# Minibinder replacements against a DUF2753 family protein

The target is a DUF2753 family protein from Bowmanella denitrificans.

Target sequence: MERWQSHIMAGNDCLADRQLWAAIAHYQRAIAEAEQLLDEECDAKAAVTALVVSYHNLADLYSREAEPKLAEGQLRKVHEFVLSAMRHNGNNQAMAQALNWAFTKTYQALVEHYRQYGDGQDCLVPFPTSSQSLH

Starting binder: MKKFKLLDADEFEDILEDLEDEDAEFELIPVNEDGKLYLIFNIYTGDRDYELIIKDDEDFEAFVSYLNKLSKKNQKKLMKLFSNL

The two are predicted to dock like this:
Amino acid sequence: MERWQSHIMAGNDCLADRQLWAAIAHYQRAIAEAEQLLDEECDAKAAVTALVVSYHNLADLYSREAEPKLAEGQLRKVHEFVLSAMRHNGNNQAMAQALNWAFTKTYQALVEHYRQYGDGQDCLVPFPTSSQSLH
Amino acid sequence: MKKFKLLDADEFEDILEDLEDEDAEFELIPVNEDGKLYLIFNIYTGDRDYELIIKDDEDFEAFVSYLNKLSKKNQKKLMKLFSNL
């Protein structure tokens, strides 16, 4: 956890100071640290939150750099990870709760991204229908 | 003949001179060695191949400082590579 926090804080500081490549590299290191925290299985909410925050900060960086396709890629990667993990973690209540929170956050981020940048909104995130997705 | 080199500050300045007017190819390889995570950054210039191993904070700081010196074209190539990690 301490290594992850260090990289997130350094990435944020570098981005504020307009040090683009330092920020990108710190956020990539943060993603790697979050994946390691998930493998350690010590604190489900902390590990899942670390992963989502890392990807979302990197996506925000790419949006600020006028790279909405790269930003979309990061948002989709973490959303698809959450969907896959939900299929495999039904027996772990702490992990399932963390993943439910993460599904909401990653879905909302994709919807907001497509609202701002257009075109992807028609095909990439499942919409609930009254007959199929709520059951 | 492929030549393996550890990158330092003086060597990277020479590489930047070789890259000014040429398209380079880059490769980022994430490595997991018994739970230790690090990056290998390969540069292919046609004449010489270079490798930077990025394991500790000193390697990381050198790497970042040199990315800022690359051409805009090469920086775009790297941005796409980082986005795919």
């Amino acid at each position: 956890m301490e290594r992850w926090q260090s990289h997130i804080m350094a990435g944020n500081d570098c981005l504020a100071d307009r040090q683009l490549w330092a920020a990108i590299a710190h956020y990539q290191r943060a993603i790697a640290e979050a994946e390691q925290l998930l493998d350690e299985e010590c604190d489900a909410k902390a590990a899942v939150t670390a992963l989502v925050v890392s990807y979302h900060n990197l996506a925000d960086l790419y949006s600020r750099e006028a790279e909405p396709k790269l930003a979309e890629g990061q948002l989709r990667k973490v959303h698809e990870f959450v969907l896959s993990a939900m299929r495999h973690n039904g027996n772990n209540q702490a992990m399932a709760q963390a993943l439910n929170w993460a599904f909401t956050k990653t879905y909302q981020a994709l919807v907001e991204h497509y609202r701002q940048y257009g075109d992807g909104q028609d095909c990439l995130v499942p919409f609930p229908t009254s007959s199929q997705s709520l059951h | 003949m492929k030549k393996f080199k550890l990158l330092d500050a003086d060597e990277f300045e020479d590489i930047l001179e070789d890259l000014e007017d040429e398209d380079a190819e880059f490769e980022l390889i994430p490595v997991n060695e018994d739970g230790k995570l690090y990056l290998i950054f390969n540069i292919y210039t046609g004449d010489r191949d270079y490798e930077l191993i990025i394991k500790d904070d000193e390697d990381f700081e050198a790497f970042v400082s040199y990315l800022n010196k690359l051409s805009k074209k090469n920086q775009k190539k790297l941005m796409k590579l980082f986005s795919n990690l």

All structures and binding effects here are computed rather than measured, so they may be mistaken.

## 1. F60Y

Binder F60, in helix 2, rests against target A25, H26 and R29. With tyrosine here, predicted affinity rises sharply, and the mutant becomes the running best. Y60 keeps contact only with target R29. The added hydroxyl may suit this partly polar surface, but the contacts alone do not explain the gain.

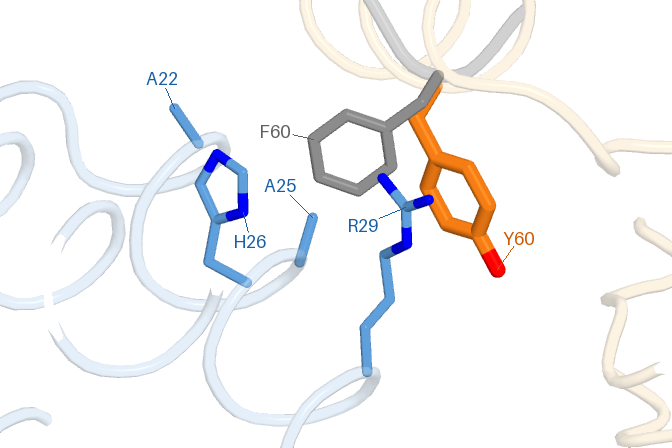
F60Y beside target A22, A25, H26 and R29, with the old side chain gray, the new one orange and target residues blue, as in all close-ups. These views use one predicted model apiece and draw its polar contacts as dashes; the text counts only contacts that most of the models share.

## 2. D34N

Binder D34 lies in a loop and has no persistent contact with the target. The replacement is predicted to be neutral, and the running best keeps aspartate. N34 finds no partner either, which probably explains why removing the charge matters so little.

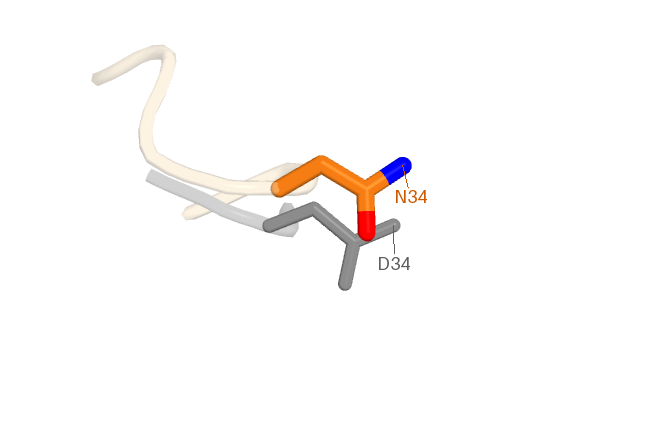
D34N, with no target residue near enough to be drawn.

## 3. S83D

In helix 3, binder S83 sits against target Y62 and L70, with backbone hydrogen bonds to target Q74 and K77. Aspartate is predicted to be highly deleterious and is dropped. The binder can no longer be placed reliably. A larger, charged side chain probably fits poorly against the aromatic ring and leucine.

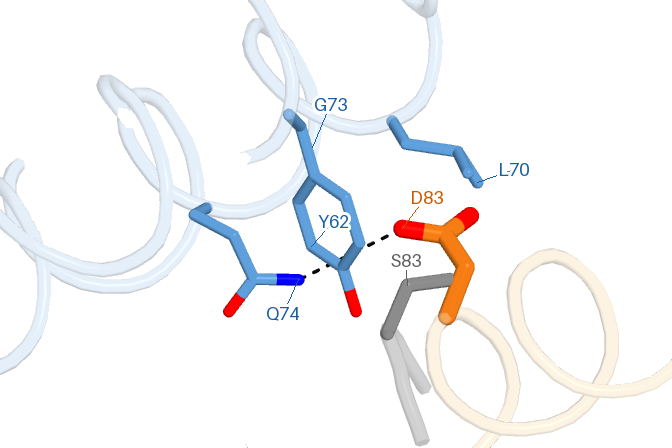
S83D with target Y62, L70, G73 and Q74.

## 4. N68K

Binder N68, in helix 2, only grazes target W21. The lysine mutant ranks far lower than the running best and is set aside. Its position on the target is uncertain, so no new contacts can be assigned. A long, charged side chain may crowd the edge of the W21 site, though the faint original contact hardly accounts for such a loss.

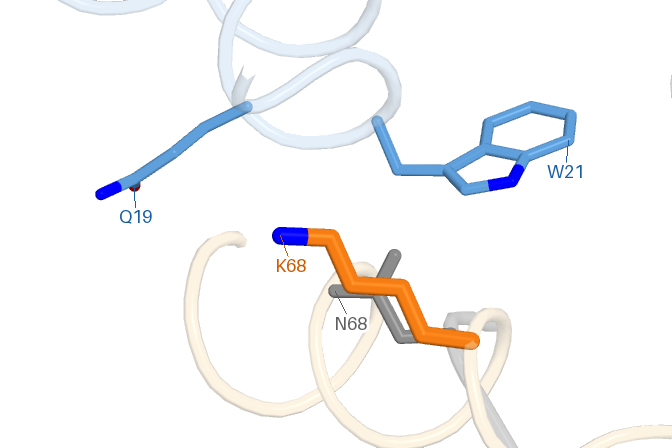
N68K overlaid on the earlier pose, near target Q19 and W21.

## 5. Q75I+K80V

Both positions are in binder helix 3. Q75 lies against target W21 and hydrogen-bonds to it, while K80 brushes target L70. Predicted affinity falls, so neither replacement is kept.

I75 now meets target L20 instead of W21, and V80 rests on target L70. Binder M79 loses target L70, binder F82 loses its packing against target Q28, and binder N84 loses a backbone hydrogen bond to target K77. Isoleucine cannot reproduce the glutamine's hydrogen bond, a plausible cost, but the two replacements cannot be judged separately.

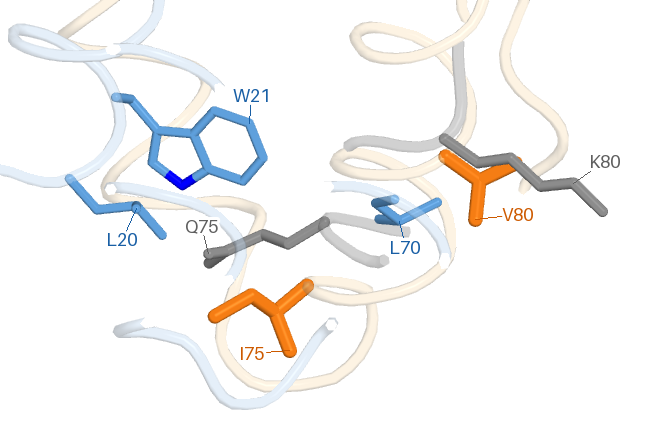
Q75I+K80V with target L20, W21 and L70.

## 6. L67Y

Binder L67, in helix 2, leans on target W21. Tyrosine is predicted to be very harmful, and leucine stays. No dependable binding arrangement emerges. Binder V64, Q75, L78, M79 and F82 also gather around that tryptophan in the starting design, so there is probably too little room for a rigid aromatic ring.

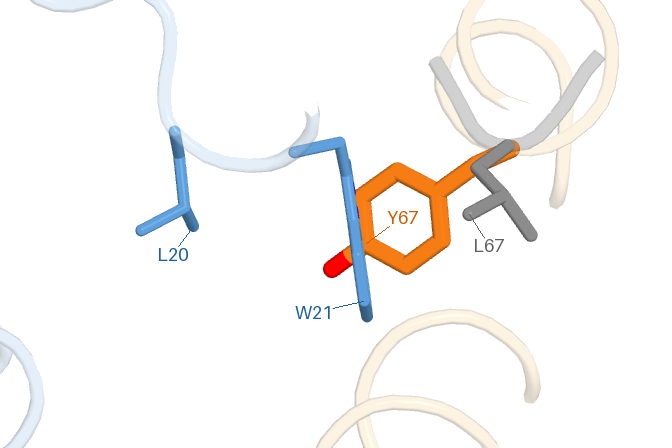
L67Y overlaid on the earlier pose, beside target L20 and W21.

## 7. D57E+F82R

In the running best, binder D57 in helix 2 forms a salt bridge with target R29. Binder F82 in helix 3 covers target W21, I24 and Q28, with a backbone hydrogen bond to Q28. The pair is far inferior by the score and is discarded.

The modelled placement becomes unreliable. Arginine would bring charge into a largely hydrophobic patch, while the longer glutamate could disturb the salt bridge. Either or both may be responsible.

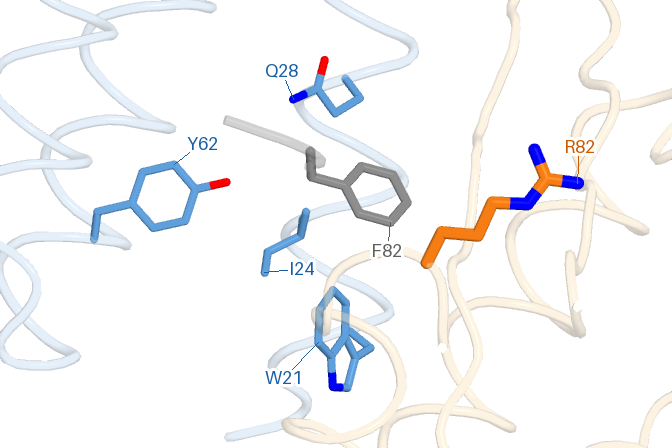
F82R overlaid on the earlier pose, with target W21, I24, Q28 and Y62.

## 8. D57E+Q75E

This mutant lengthens binder D57, the salt-bridge partner of target R29, and puts a charge on binder Q75, which contacts and hydrogen-bonds to target W21. Predicted affinity falls steeply, leaving the running best unchanged.

The binder's location is again in doubt. Glutamate has nearly the shape of glutamine, but its charge may be costly to shield from water beside the tryptophan. D57E is shared with mutant 7 and could contribute to both losses.

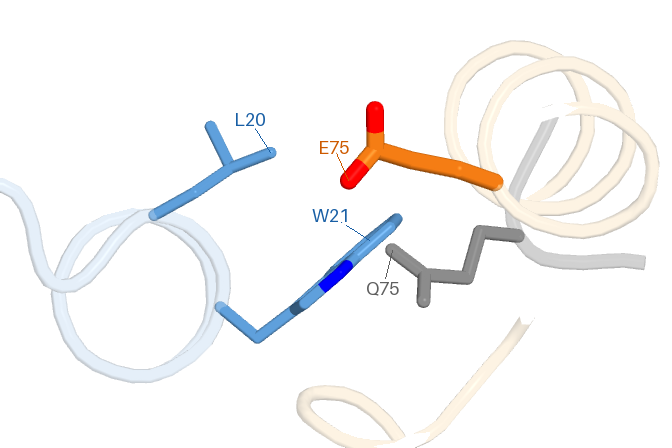
Q75E beside target L20 and W21.

## 9. K55W+L67W

Binder K55 is a loop residue without a lasting target contact, and binder L67 touches target W21. Together the tryptophans are predicted to be strongly deleterious, and neither is retained. The complex has no trustworthy geometry. Crowding at binder position 67 would agree with the L67Y result, although K55W may also play a part.

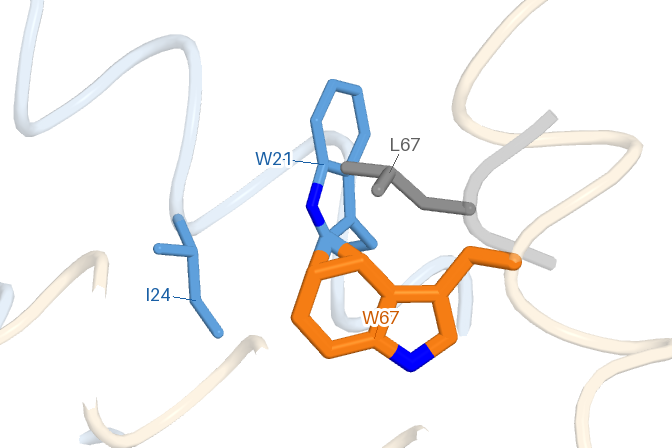
L67W with target W21 and I24.

## 10. L85A

L85, the binder's C-terminal residue, lies against target Q28 and makes a backbone hydrogen bond to target K77. The alanine mutant ranks much lower and is dropped. It cannot be positioned with confidence. Alanine retains the backbone atoms, so the leucine side chain probably matters, perhaps by holding the end of helix 3 in place.

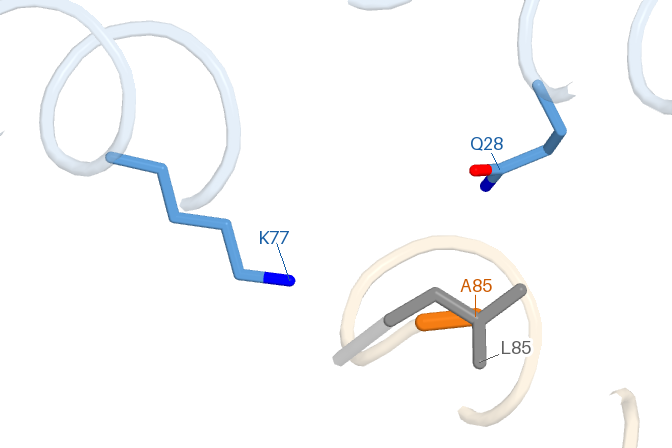
L85A with target Q28 and K77.

## 11. K76A

Binder K76, in helix 3, makes only glancing contact with target E67. Shortening it to alanine is predicted to be harmless but brings no gain, so lysine remains. A76 has no persistent partner on the target. This peripheral charge appears to contribute little.

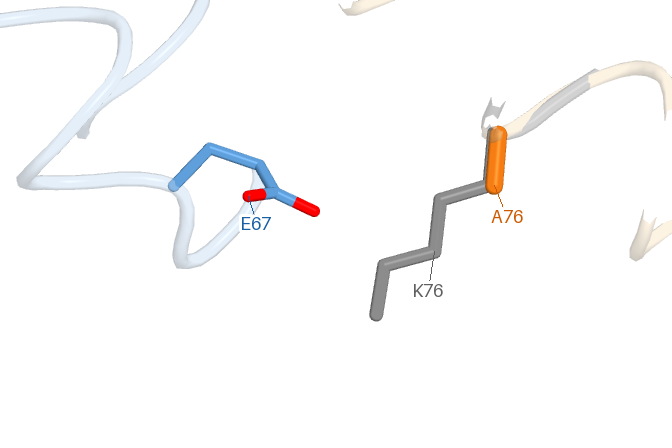
K76A near target E67.

## 12. Y60F+N68V+F82N

Binder Y60 contacts target R29, binder N68 skims target W21, and binder F82 spans target W21, I24 and Q28. The combination is greatly inferior by the score and is not carried forward.

No reliable pose results. Y60F undoes the gain of mutant 1, and the small, polar N82 would probably leave a hydrophobic patch uncovered. The effect of N68V cannot be separated from these.

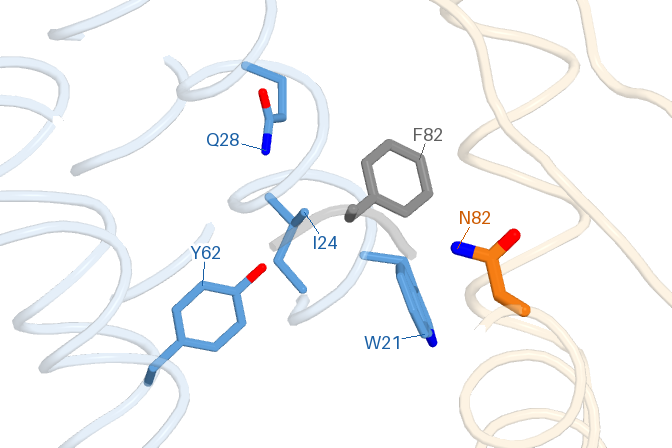
F82N overlaid on the earlier pose, with target W21, I24, Q28 and Y62.

## 13. N32K+L67I+S83A

Binder N32, in strand 1, has no regular target contact. Binder L67 meets target W21, and binder S83 sits against target Y62 and L70. The combination is predicted to be beneficial, and all three replacements enter the running best.

K32 forms a salt bridge with target D39, and I67 stays against target W21. A83 preserves the serine's packing and its backbone hydrogen bonds to target Q74 and K77. Binder Y60 regains target A25, while binder N84 loses its backbone bond to target K77 and binder L85 slips off target Q28.

The new charge pair may help, as may alanine, which favors helices and suits a nonpolar site. Isoleucine keeps the size of leucine. No single replacement can be credited.

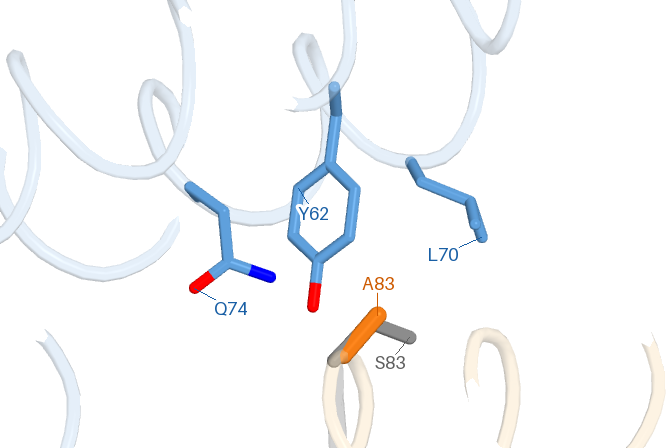
S83A with target Y62, L70 and Q74.

## 14. K76R

In the new running best, binder K76 forms a salt bridge with target E67. Predicted affinity is essentially unchanged with arginine, which is not adopted. R76 holds no lasting contact, and binder Y60 loses target A25. Together with K76A, this suggests that the salt bridge is dispensable, perhaps because water competes for both charges.

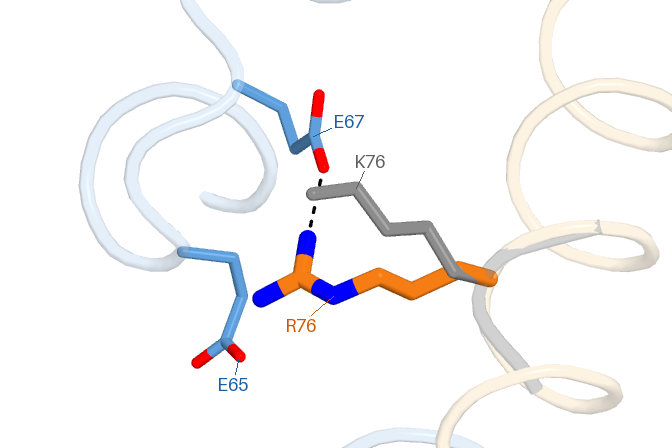
K76R near target E65 and E67.

## 15. D57K+K80A+L85Y

Binder D57 pairs with target R29, binder K80 lightly touches target L70, and binder L85 has a backbone hydrogen bond to target K77. The mutant ranks far below the running best and is discarded.

Its placement is unresolved. D57K puts a positive charge where it would face an arginine, making repulsion a likely cost. A bulkier terminus or the shortened side chain at binder position 80 could also contribute.

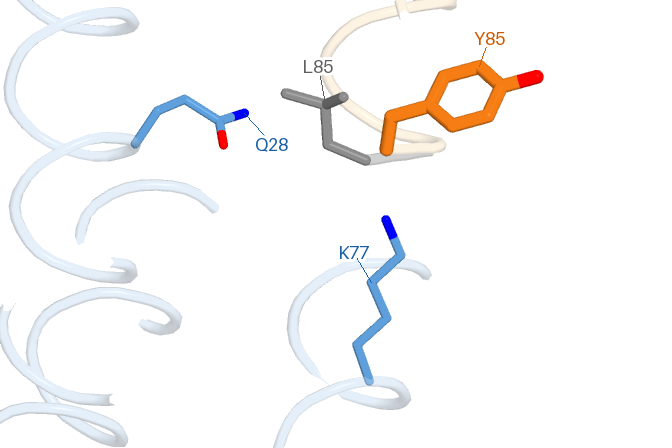
L85Y with target Q28 and K77.

## 16. M79T

From helix 3, binder M79 reaches across target W21, Y62, E67 and L70. Threonine is predicted to be severely harmful, so methionine stays. T79 still touches target W21 and Y62 but loses E67 and L70. The short, branched side chain apparently cannot fill the space that flexible methionine occupies, and it is also less favorable in a helix.

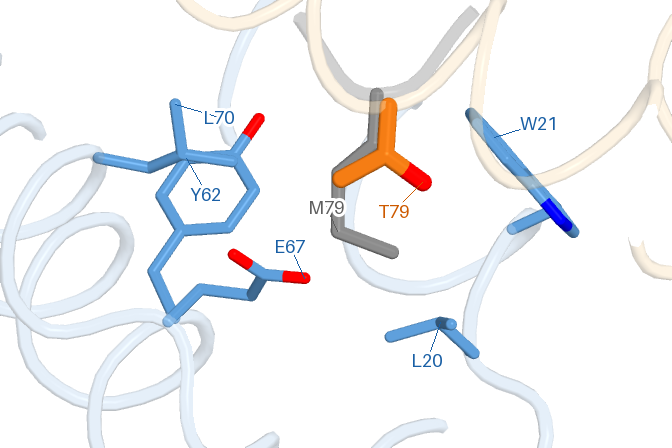
M79T with target L20, W21, Y62, E67 and L70.

## 17. V64T+N68A

Both positions are in binder helix 2, where V64 rests on target W21 and A22 and N68 just reaches target W21. The pair is superior by the score and becomes the running best.

T64 and A68 keep their predecessors' contacts, and the differences appear elsewhere. Binder K32 switches its salt bridge from target D39 to E35. Binder D34 gains a backbone hydrogen bond to target R3, and binder G35 bonds backbone to backbone with target E33. Packing is lost between binder L37 and target A32, and between binder F82 and target Q28.

Threonine preserves valine's shape, and alanine may steady the helix, perhaps letting the binder settle slightly differently. The local contacts do not explain the gain or show which replacement drives it.

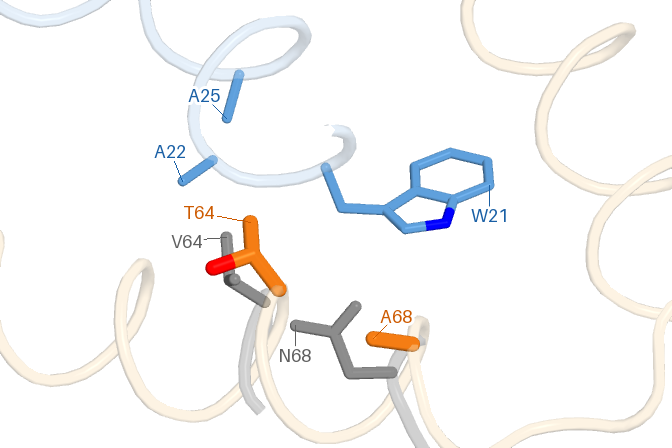
V64T+N68A with target W21, A22 and A25.

## 18. A83L+N84D

Binder A83 fits against target Y62 and L70, with backbone hydrogen bonds to target Q74 and K77. Its helix 3 neighbor N84 has only marginal contact with target K77. Predicted affinity falls heavily, and both replacements are dropped.

L83 touches target L70 and G73 and keeps the bond to K77, but loses Y62 and the bond to Q74. D84 still only grazes target K77. The distant links from binder K32, D34 and G35 to target E35, R3 and E33 also vanish. Leucine may wedge the helix away from the target, consistent with a size limit suggested by S83D, though N84D could share the blame.

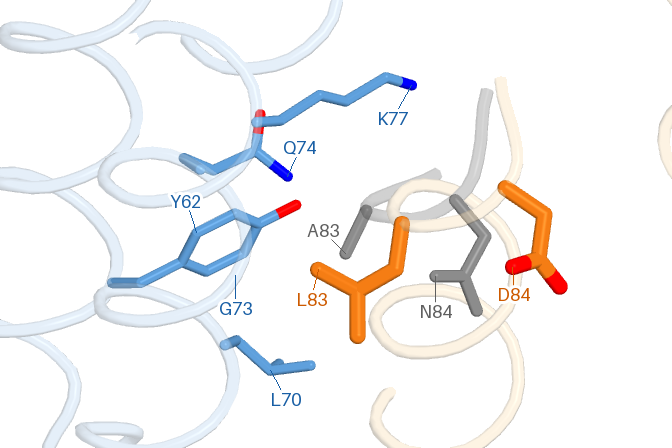
A83L+N84D with target Y62, L70, G73, Q74 and K77.

## The overall best design

Mutant 17 is the best design, carrying N32K+F60Y+V64T+L67I+N68A+S83A. It ranks far higher than the starting binder, and its interface is predicted with confidence.

Final sequence: MKKFKLLDADEFEDILEDLEDEDAEFELIPVKEDGKLYLIFNIYTGDRDYELIIKDDEDYEAFTSYIAKLSKKNQKKLMKLFANL

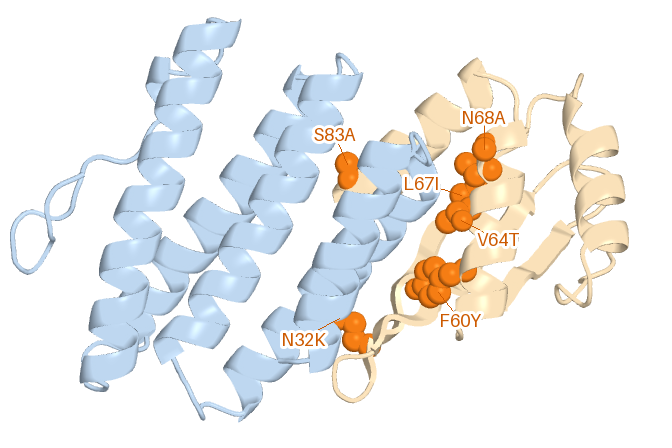
The whole final complex, with the target pale blue, the binder pale orange and side chains that differ from the start as orange spheres.

## What this target wants

The predictions favor a close fit around target W21, supplied by binder T64, I67, Q75, L78, M79 and F82. Binder position 67 suits a medium aliphatic side chain, and position 79 needs a long hydrophobic one that also reaches target L70. Neutral, hydrogen-bonding Q75 and aromatic F82 look worth keeping, although both were changed only in combinations.

Binder position 83 favors serine or alanine, small enough to sit against target Y62 and L70 while the backbone bonds to Q74 and K77. Leucine is preferred at the binder's C-terminus. Target R29 is well served by binder Y60 and the acidic D57, while binder K32 and the adjoining loop add polar contacts near target E33 and E35. Binder positions 34 and 76 tolerate the replacements tried.

The clearest changes to avoid in the binder are an aromatic ring at 67, lysine at 68, aspartate at 83, and shortening M79 or L85. With less certainty, the predictions also disfavor bulk at 83, charge at 75 or 82, and a positive residue facing target R29.